Designing an antibody against a DUF6877 domain-containing protein

The target is a DUF6877 domain-containing protein, or possibly one domain of it: MNIKPVPVALVGETLKSFAPLYELNQIACELPLSVLSDVKQRIGDWLASGGKETDPYIKQQVAYAQKVYQALKGGEKG

The starting binder is an antibody Fv, made of heavy-chain and light-chain variable domains: VH: QVQLQESGPGLVKPSQTLSLTCSFSGFSLTNEYDAVGWIRQPSGKGLEWLAHILYDDRKFYNPSLKSRLTISKDTSKNQVSLKITSVTAADTAVYFCAHLDLEFMYLDYWGQGTLVTVSS VL: DIQMTQSTSSLSASVGDRVTITCRASQSISSYLNWYQQKPGKAVKLLIYYASTLQSGVPSRFSGSGSGTDYTLTISSLQQEDFATYFCQQGYRQLLTFGQGTKLEIK

The two are predicted to dock like this:
């Protein structure tokens, strides 16, 4: 499942609607492959079942990925 | 103080349409985190999810019952309605409405339930 | 369609026992597993969501664990008020499904 980038020209009112996937794309290359694969599967399954990219469920997937990313950065410092 | 209350007919004859109303307070269906769902429980049996409706009017139905179910909302009254067509004795159950959290997909507040009996 | 199986339909136990109730999903649900308690004459109560997060107001003797397809609810020291029926439910997709329920009875 591919995550499409958010159009930059929509920064105003519509950025809030697309921000979760944009934020995921910013950290995707730094995530363990297993985590990224799991998150992509969760997102893909949600969208296929009639969900939207801006749903709270999608925001939660991105928040999970961000938490993993921050833990990896903290461990590297430590 | 989230509260939900079911109301329904109590008794419905076979082949008729069962209509249920959920009246709620403490939240509104204008918030992207909120939905209202319907769950039923036949006597001595488990819980069966029927349908839910989101703030933006998206609707999701149990596939095994989808052809008979219609969910709708009335934003002016803080109500959600469920209709089940062509009822049989198998539709005899306690019917619950509940608040569904859309971040983690759990049902955190439930009504007390209303018994509907399908009998001639 | 994601099927949820609670293989034990009833379980007998005594006050003070440690009780474990299991739930299996027909596919991985990535910890999107919730637990509910139902007592006769009472509203259904959410106990645990996202496999292991305790709902506010739920006693700490309840805990949840598991991942992938296999999940458990544990009551560390059973109390009189814990005799009830327990249901699991997956929230991985928009189409929700429940396990069949496990009735916890007095031994």

Residues are numbered sequentially along each chain, not by an antibody scheme. Every structure and every effect of a mutation described here is computed rather than measured.

The site is mostly helical. It offers the target's aromatic W46 and Y57, the ring of P56, the polar S49, Q60 and Q61, and the charged D38, R42, D45 and K59, while a loop adds G50, K52 and D55. At the start, the heavy chain mainly covers the target from K52 to Q60, and the light chain covers D38 to W46 and reaches Y57 and Q61. Each design is made from the best one so far, called the template, and is compared with it.

Statement: F to W at heavy-chain position 104, in CDR-H3, would impair predicted recognition of the target. True?

Result: Not true; recognition is predicted to improve. The phenylalanine rests against the target's Q60, and the tryptophan keeps the same partner. Its larger ring system may cover the glutamine more fully, improving an existing contact. This design becomes the template.

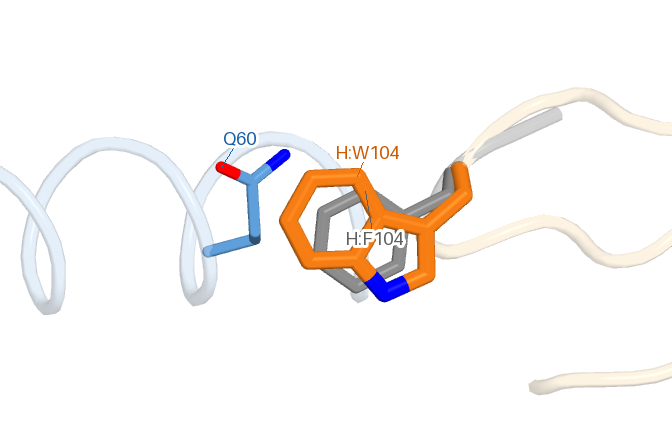
F to W at heavy-chain position 104 beside target Q60, with the old side chain in gray, the new one in orange and the target in blue. Each close-up shows one of several predicted models, with close polar atoms joined by dashes; the text counts only contacts that most of the models share.

Would you expect F to Y at heavy-chain position 60, in CDR-H2, together with E to R at heavy-chain position 103, in CDR-H3, to loosen this binder's hold on the target?

Result: Yes, the predicted hold loosens greatly. In the template, heavy-chain F60 lies against the target's G50, and heavy-chain E103 against its P56 and Q60. The mutant cannot be placed reliably, so its contacts are unknown. Reversing a charge near the target's K59 could be costly, as could adding a hydroxyl beside G50, but the two effects cannot be separated. Neither mutation is kept.

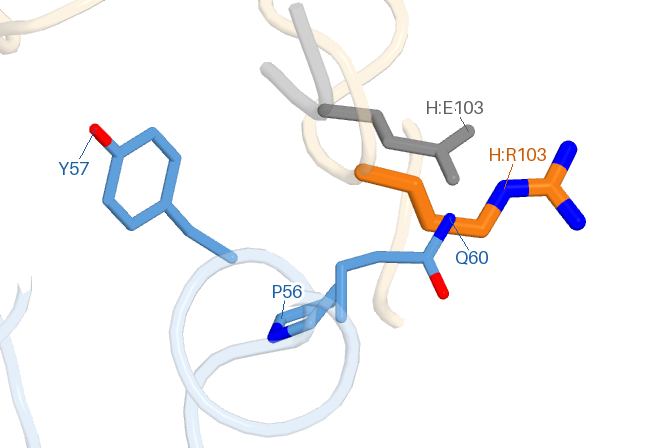
E to R at heavy-chain position 103, with target P56, Y57 and Q60.

Can you tell whether Y to G at heavy-chain position 33, in CDR-H1, affects how the binder is predicted to bind the target?

Result: It seems to: predicted binding weakens sharply. The tyrosine leans on the target's P56, and with glycine no dependable arrangement of the complex emerges. Aromatic rings pair well with proline, so the likely cost is the lost surface, perhaps compounded by a floppier loop. The template keeps its tyrosine.

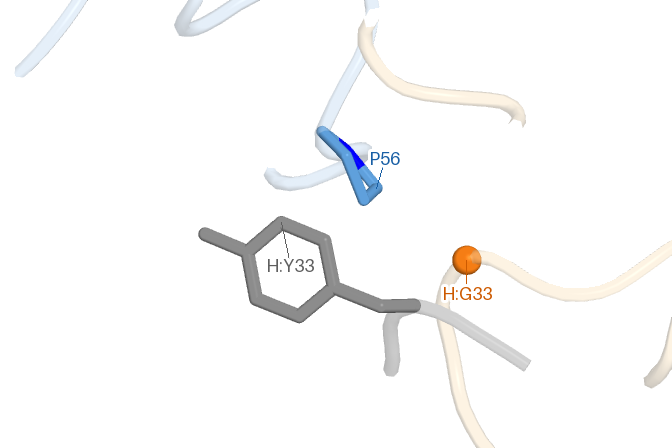
Y to G at heavy-chain position 33, with target P56.

Is D to E at heavy-chain position 56, in CDR-H2, tolerated without loss of predicted affinity?

Result: No, much of the predicted affinity is lost. The aspartate forms a salt bridge with the target's K52, whereas the glutamate ends up near the target's D55, another negative charge. Heavy-chain F60 also loses touch with target G50, and heavy-chain E103 with target P56. One extra methylene appears enough to trade attraction for repulsion, so the aspartate stays.

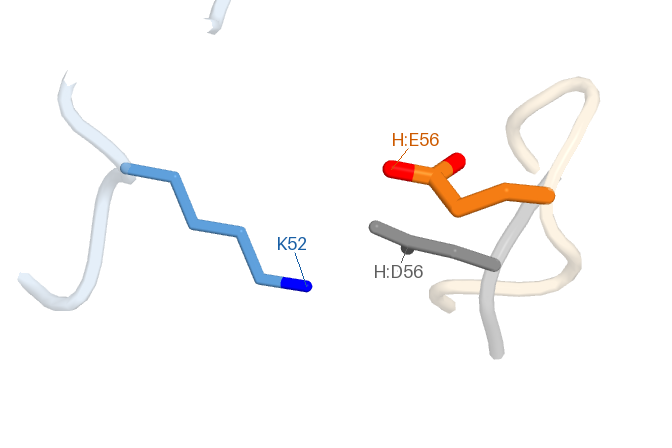
D to E at heavy-chain position 56, with target K52.

Following W to A at heavy-chain position 104, how does the binder compare with the template in its modelled binding to the target?

Result: It is predicted to bind far worse. The tryptophan covers the target's Q60, while the alanine design has no trustworthy placement on the target. A methyl group probably offers too little surface to stand in for the rings. The template is unchanged.

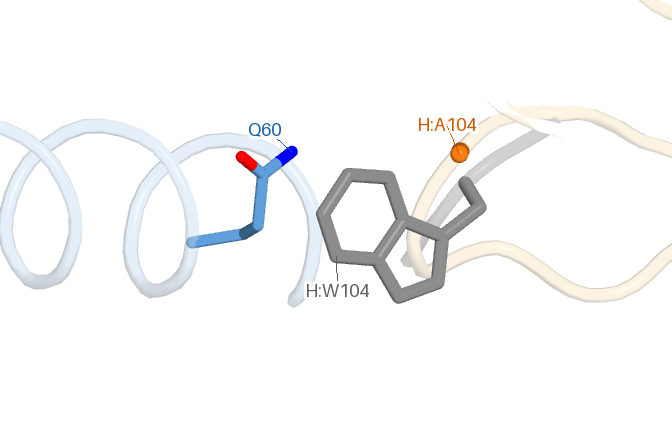
W to A at heavy-chain position 104, with target Q60 and the variant laid onto the template's pose.

Statement: Y to L at light-chain position 92, in CDR-L3, would impair predicted recognition of the target. True?

Result: True, recognition is predicted to be severely impaired. The tyrosine lies against the target's R42 and D45, hydrogen bonds to D45, and makes a backbone hydrogen bond with the target's Y57. Leucine preserves the R42 contact and the backbone bond but loses both links to D45. This suggests that hydrophobic bulk is not enough, and that tyrosine's reach and hydroxyl matter. The mutation is dropped.

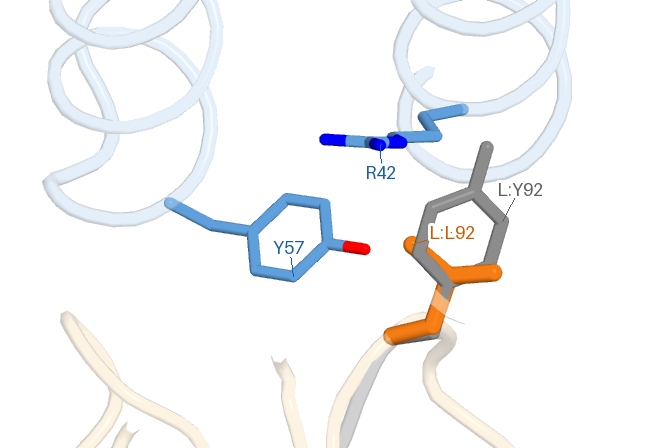
Y to L at light-chain position 92, with target R42 and Y57 and the old binder laid onto the new pose.

Would you expect W to E at heavy-chain position 104 to loosen this binder's hold on the target?

Result: Yes, the computed hold becomes much looser. With glutamate replacing the rings that meet the target's Q60, the complex is too uncertain to read contacts from. Glutamate could in principle hydrogen bond to glutamine, but it lacks a broad face and its charge is costly to bury, which may explain the loss. Tryptophan remains.

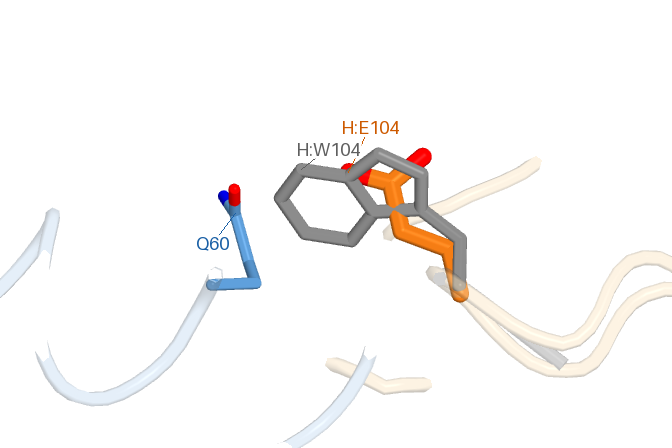
W to E at heavy-chain position 104, with target Q60.

Can you tell whether D to T at heavy-chain position 56, together with E to D at heavy-chain position 103, affects predicted binding?

Result: It seems to: binding is predicted to weaken greatly. In the template, heavy-chain D56 pairs with the target's K52, and heavy-chain E103 rests on its P56 and Q60. The mutant settles into no convincing position. Threonine cannot form a salt bridge, and aspartate has less reach than glutamate, so either mutation or both could be responsible. Neither is carried forward.

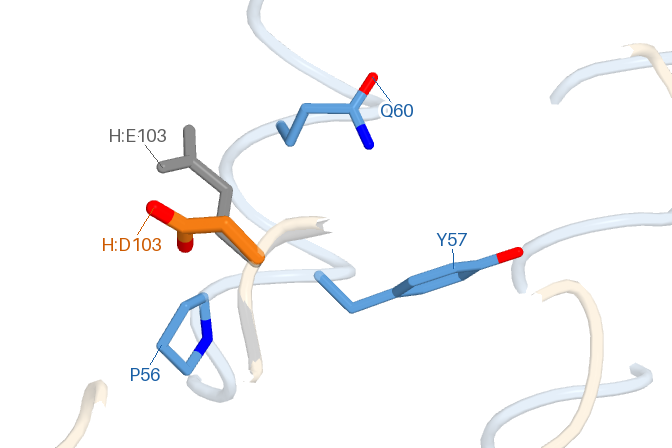
E to D at heavy-chain position 103, with target P56, Y57 and Q60 and the variant laid onto the template's pose.

Is R to T at light-chain position 93, in CDR-L3, tolerated without loss of predicted affinity?

Result: Yes, and predicted affinity even improves. The arginine forms a salt bridge with the target's D45. Threonine gives that up and fits against the target's D45 and S49, while neighbouring light-chain Q94 gains a backbone hydrogen bond to S49. A compact side chain may let the loop sit more snugly, which can be worth more than a salt bridge from a long, flexible one. This design becomes the template.

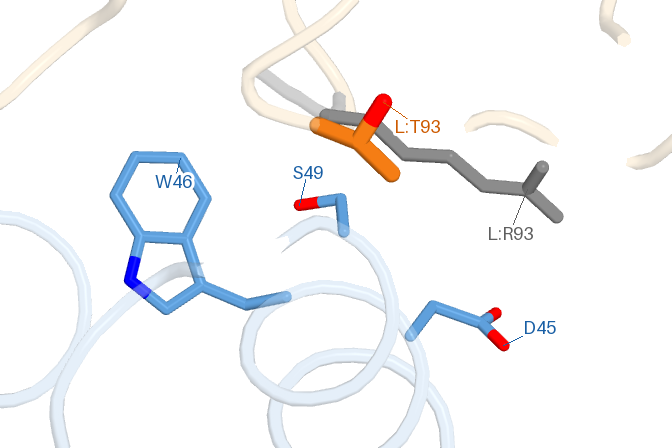
R to T at light-chain position 93, with target D45, W46 and S49.

Following E to T at heavy-chain position 103 and Y to W at light-chain position 32, in CDR-L1, how does the binder compare with the template in its modelled binding?

Result: It is expected to bind far worse. In the template, heavy-chain E103 contacts the target's P56 and Q60, with a backbone hydrogen bond to Q60. Light-chain Y32 sits against the target's R42 and Y57 and hydrogen bonds to its Q60 and Q61. The mutant's contacts cannot be assigned with confidence. Tryptophan is bulkier and lacks the hydroxyl, and the short, branched threonine may disturb CDR-H3, but neither can be singled out. Both are discarded.

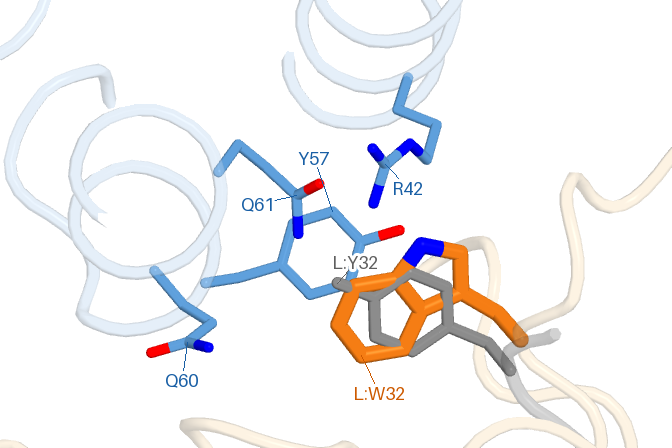
Y to W at light-chain position 32, with target R42, Y57, Q60 and Q61.

Statement: Y to R at light-chain position 50, in CDR-L2, would impair predicted recognition of the target. True?

Result: True, predicted recognition is greatly impaired. The tyrosine only grazes the target's R42, and the arginine finds no lasting partner on the target. Elsewhere, the hydrogen bond between the backbones of heavy-chain L102 and target Y57 disappears. These contacts do not fully explain so large a loss; the tyrosine may support nearby loops, or a positive charge may be unwelcome near R42. The template stands.

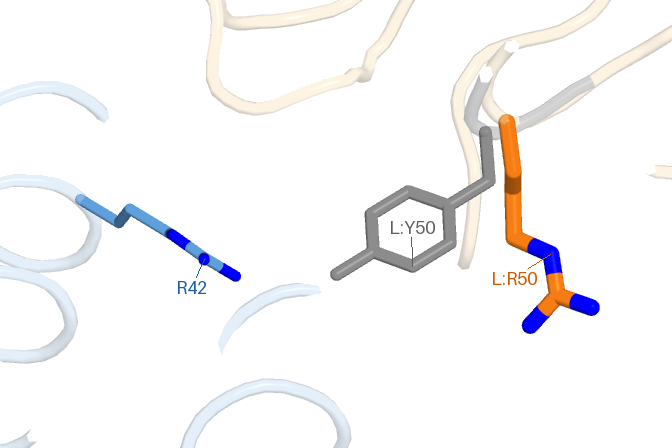
Y to R at light-chain position 50, with target R42.

Would you expect D to N at heavy-chain position 34, in CDR-H1, together with L to H at heavy-chain position 102, in CDR-H3, to loosen this binder's hold on the target?

Result: No, the pair is predicted to tighten it. Position 34 makes no consistent target contact before or after. At 102, leucine's backbone hydrogen bond with the target's Y57 gives way to histidine contacts with the target's W46 and D55. Light-chain Q94 also comes to rest against target S49. A polar ring plausibly suits a spot between a tryptophan and an aspartate, but removing the charge at 34 could help indirectly, so the credit belongs to the pair. Both enter the template.

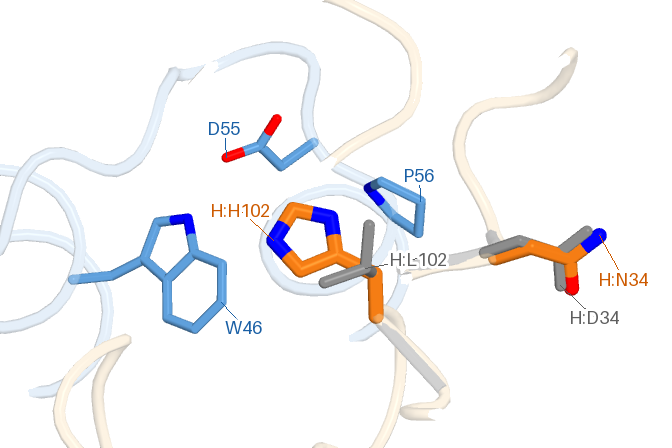
L to H at heavy-chain position 102 and D to N at heavy-chain position 34, with target W46, D55 and P56.

Can you tell whether W to M at heavy-chain position 104 affects predicted binding?

Result: It seems to: predicted binding weakens. Methionine still meets the target's Q60, as tryptophan does, and the setback is milder than those with alanine or glutamate. Taken with the original phenylalanine, these variants suggest that nonpolar bulk helps here and a broad, rigid ring system helps most. Tryptophan is retained.

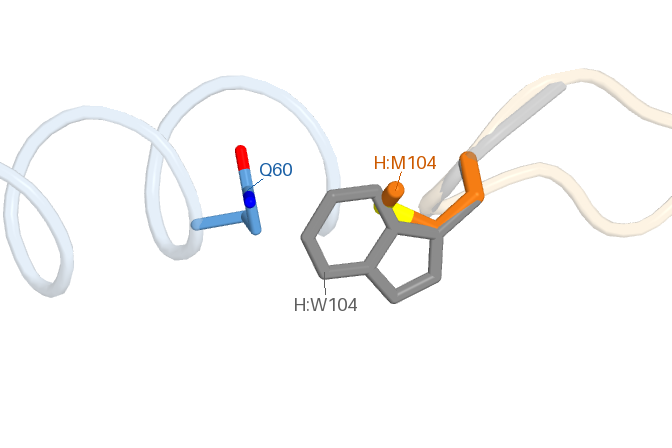
W to M at heavy-chain position 104, with target Q60.

Is Y to K at heavy-chain position 33, together with Y to V at light-chain position 92, tolerated without loss of predicted affinity?

Result: No, predicted affinity falls steeply. Lysine at 33 maintains the contact with the target's P56. Valine at 92 only brushes the target's R42, W46 and Y57, losing tyrosine's hydrogen bonds to D45 and Y57. That echoes the leucine design and points toward position 92, although a cost from the lysine cannot be excluded. Neither mutation is kept.

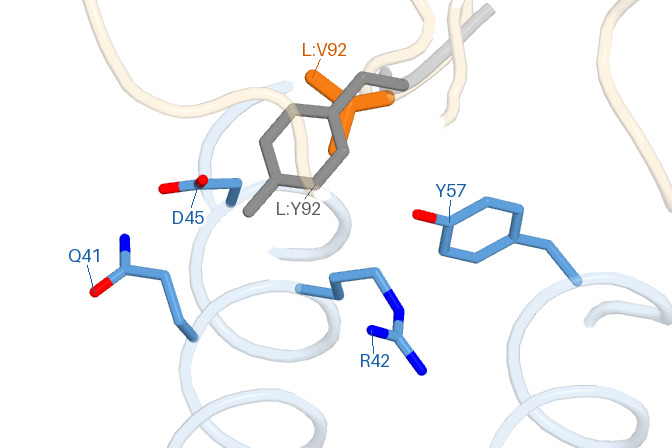
Y to V at light-chain position 92, with target Q41, R42, D45 and Y57.

Following Y to E at heavy-chain position 33, how does the binder compare with the template in its modelled binding?

Result: It is predicted to bind worse. Tyrosine's contact with the target's P56 vanishes, and glutamate finds no stable replacement. Heavy-chain E103 also stops resting on target Q60, and light-chain S30 loses its hydrogen bond to target D38. The ring may therefore help seat both chains, and it stays in the template.

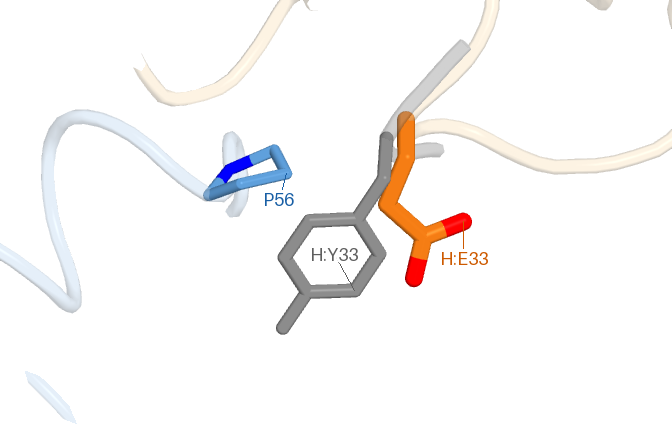
Y to E at heavy-chain position 33, with target P56.

The best design overall is: VH: QVQLQESGPGLVKPSQTLSLTCSFSGFSLTNEYNAVGWIRQPSGKGLEWLAHILYDDRKFYNPSLKSRLTISKDTSKNQVSLKITSVTAADTAVYFCAHLDHEWMYLDYWGQGTLVTVSS VL: DIQMTQSTSSLSASVGDRVTITCRASQSISSYLNWYQQKPGKAVKLLIYYASTLQSGVPSRFSGSGSGTDYTLTISSLQQEDFATYFCQQGYTQLLTFGQGTKLEIK

It carries D to N at position 34, L to H at position 102 and F to W at position 104 in the heavy chain, and R to T at position 93 in the light chain. It is predicted to bind far better than the starting antibody, with moderate confidence in the modelled interface.

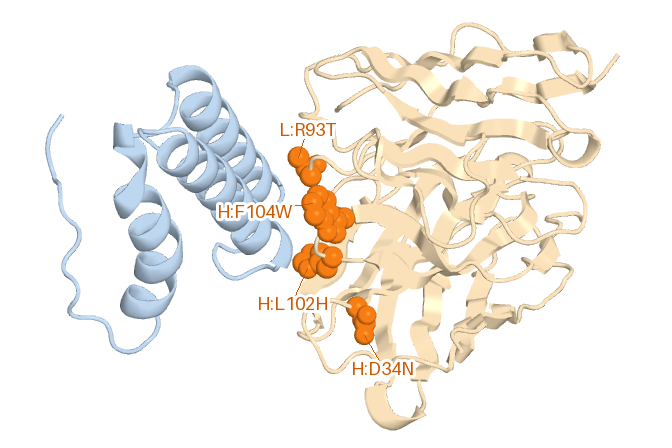
The whole final complex, with the target in pale blue, the binder in pale orange and the side chains that differ from the start as orange spheres.

Against this target, the predictions favor aromatic side chains at the main contacts: heavy-chain W104 on target Q60, heavy-chain Y33 on target P56, and light-chain Y92 across target R42 and D45, with a hydrogen bond to D45. They favor a short acid at heavy-chain 56 to pair with target K52, and a compact threonine at light-chain 93 beside target D45 and S49. Heavy-chain H102, against target W46 and D55, is favored in combination with heavy-chain N34. Heavy-chain E103 and light-chain Y32 also look worth keeping around target Q60, though the evidence comes only from paired mutations.

The predictions disfavor stripping the rings from heavy-chain 33 and 104 or light-chain 92, lengthening the acid at heavy-chain 56, and putting arginine in place of light-chain Y50, however slight that tyrosine's contact appears.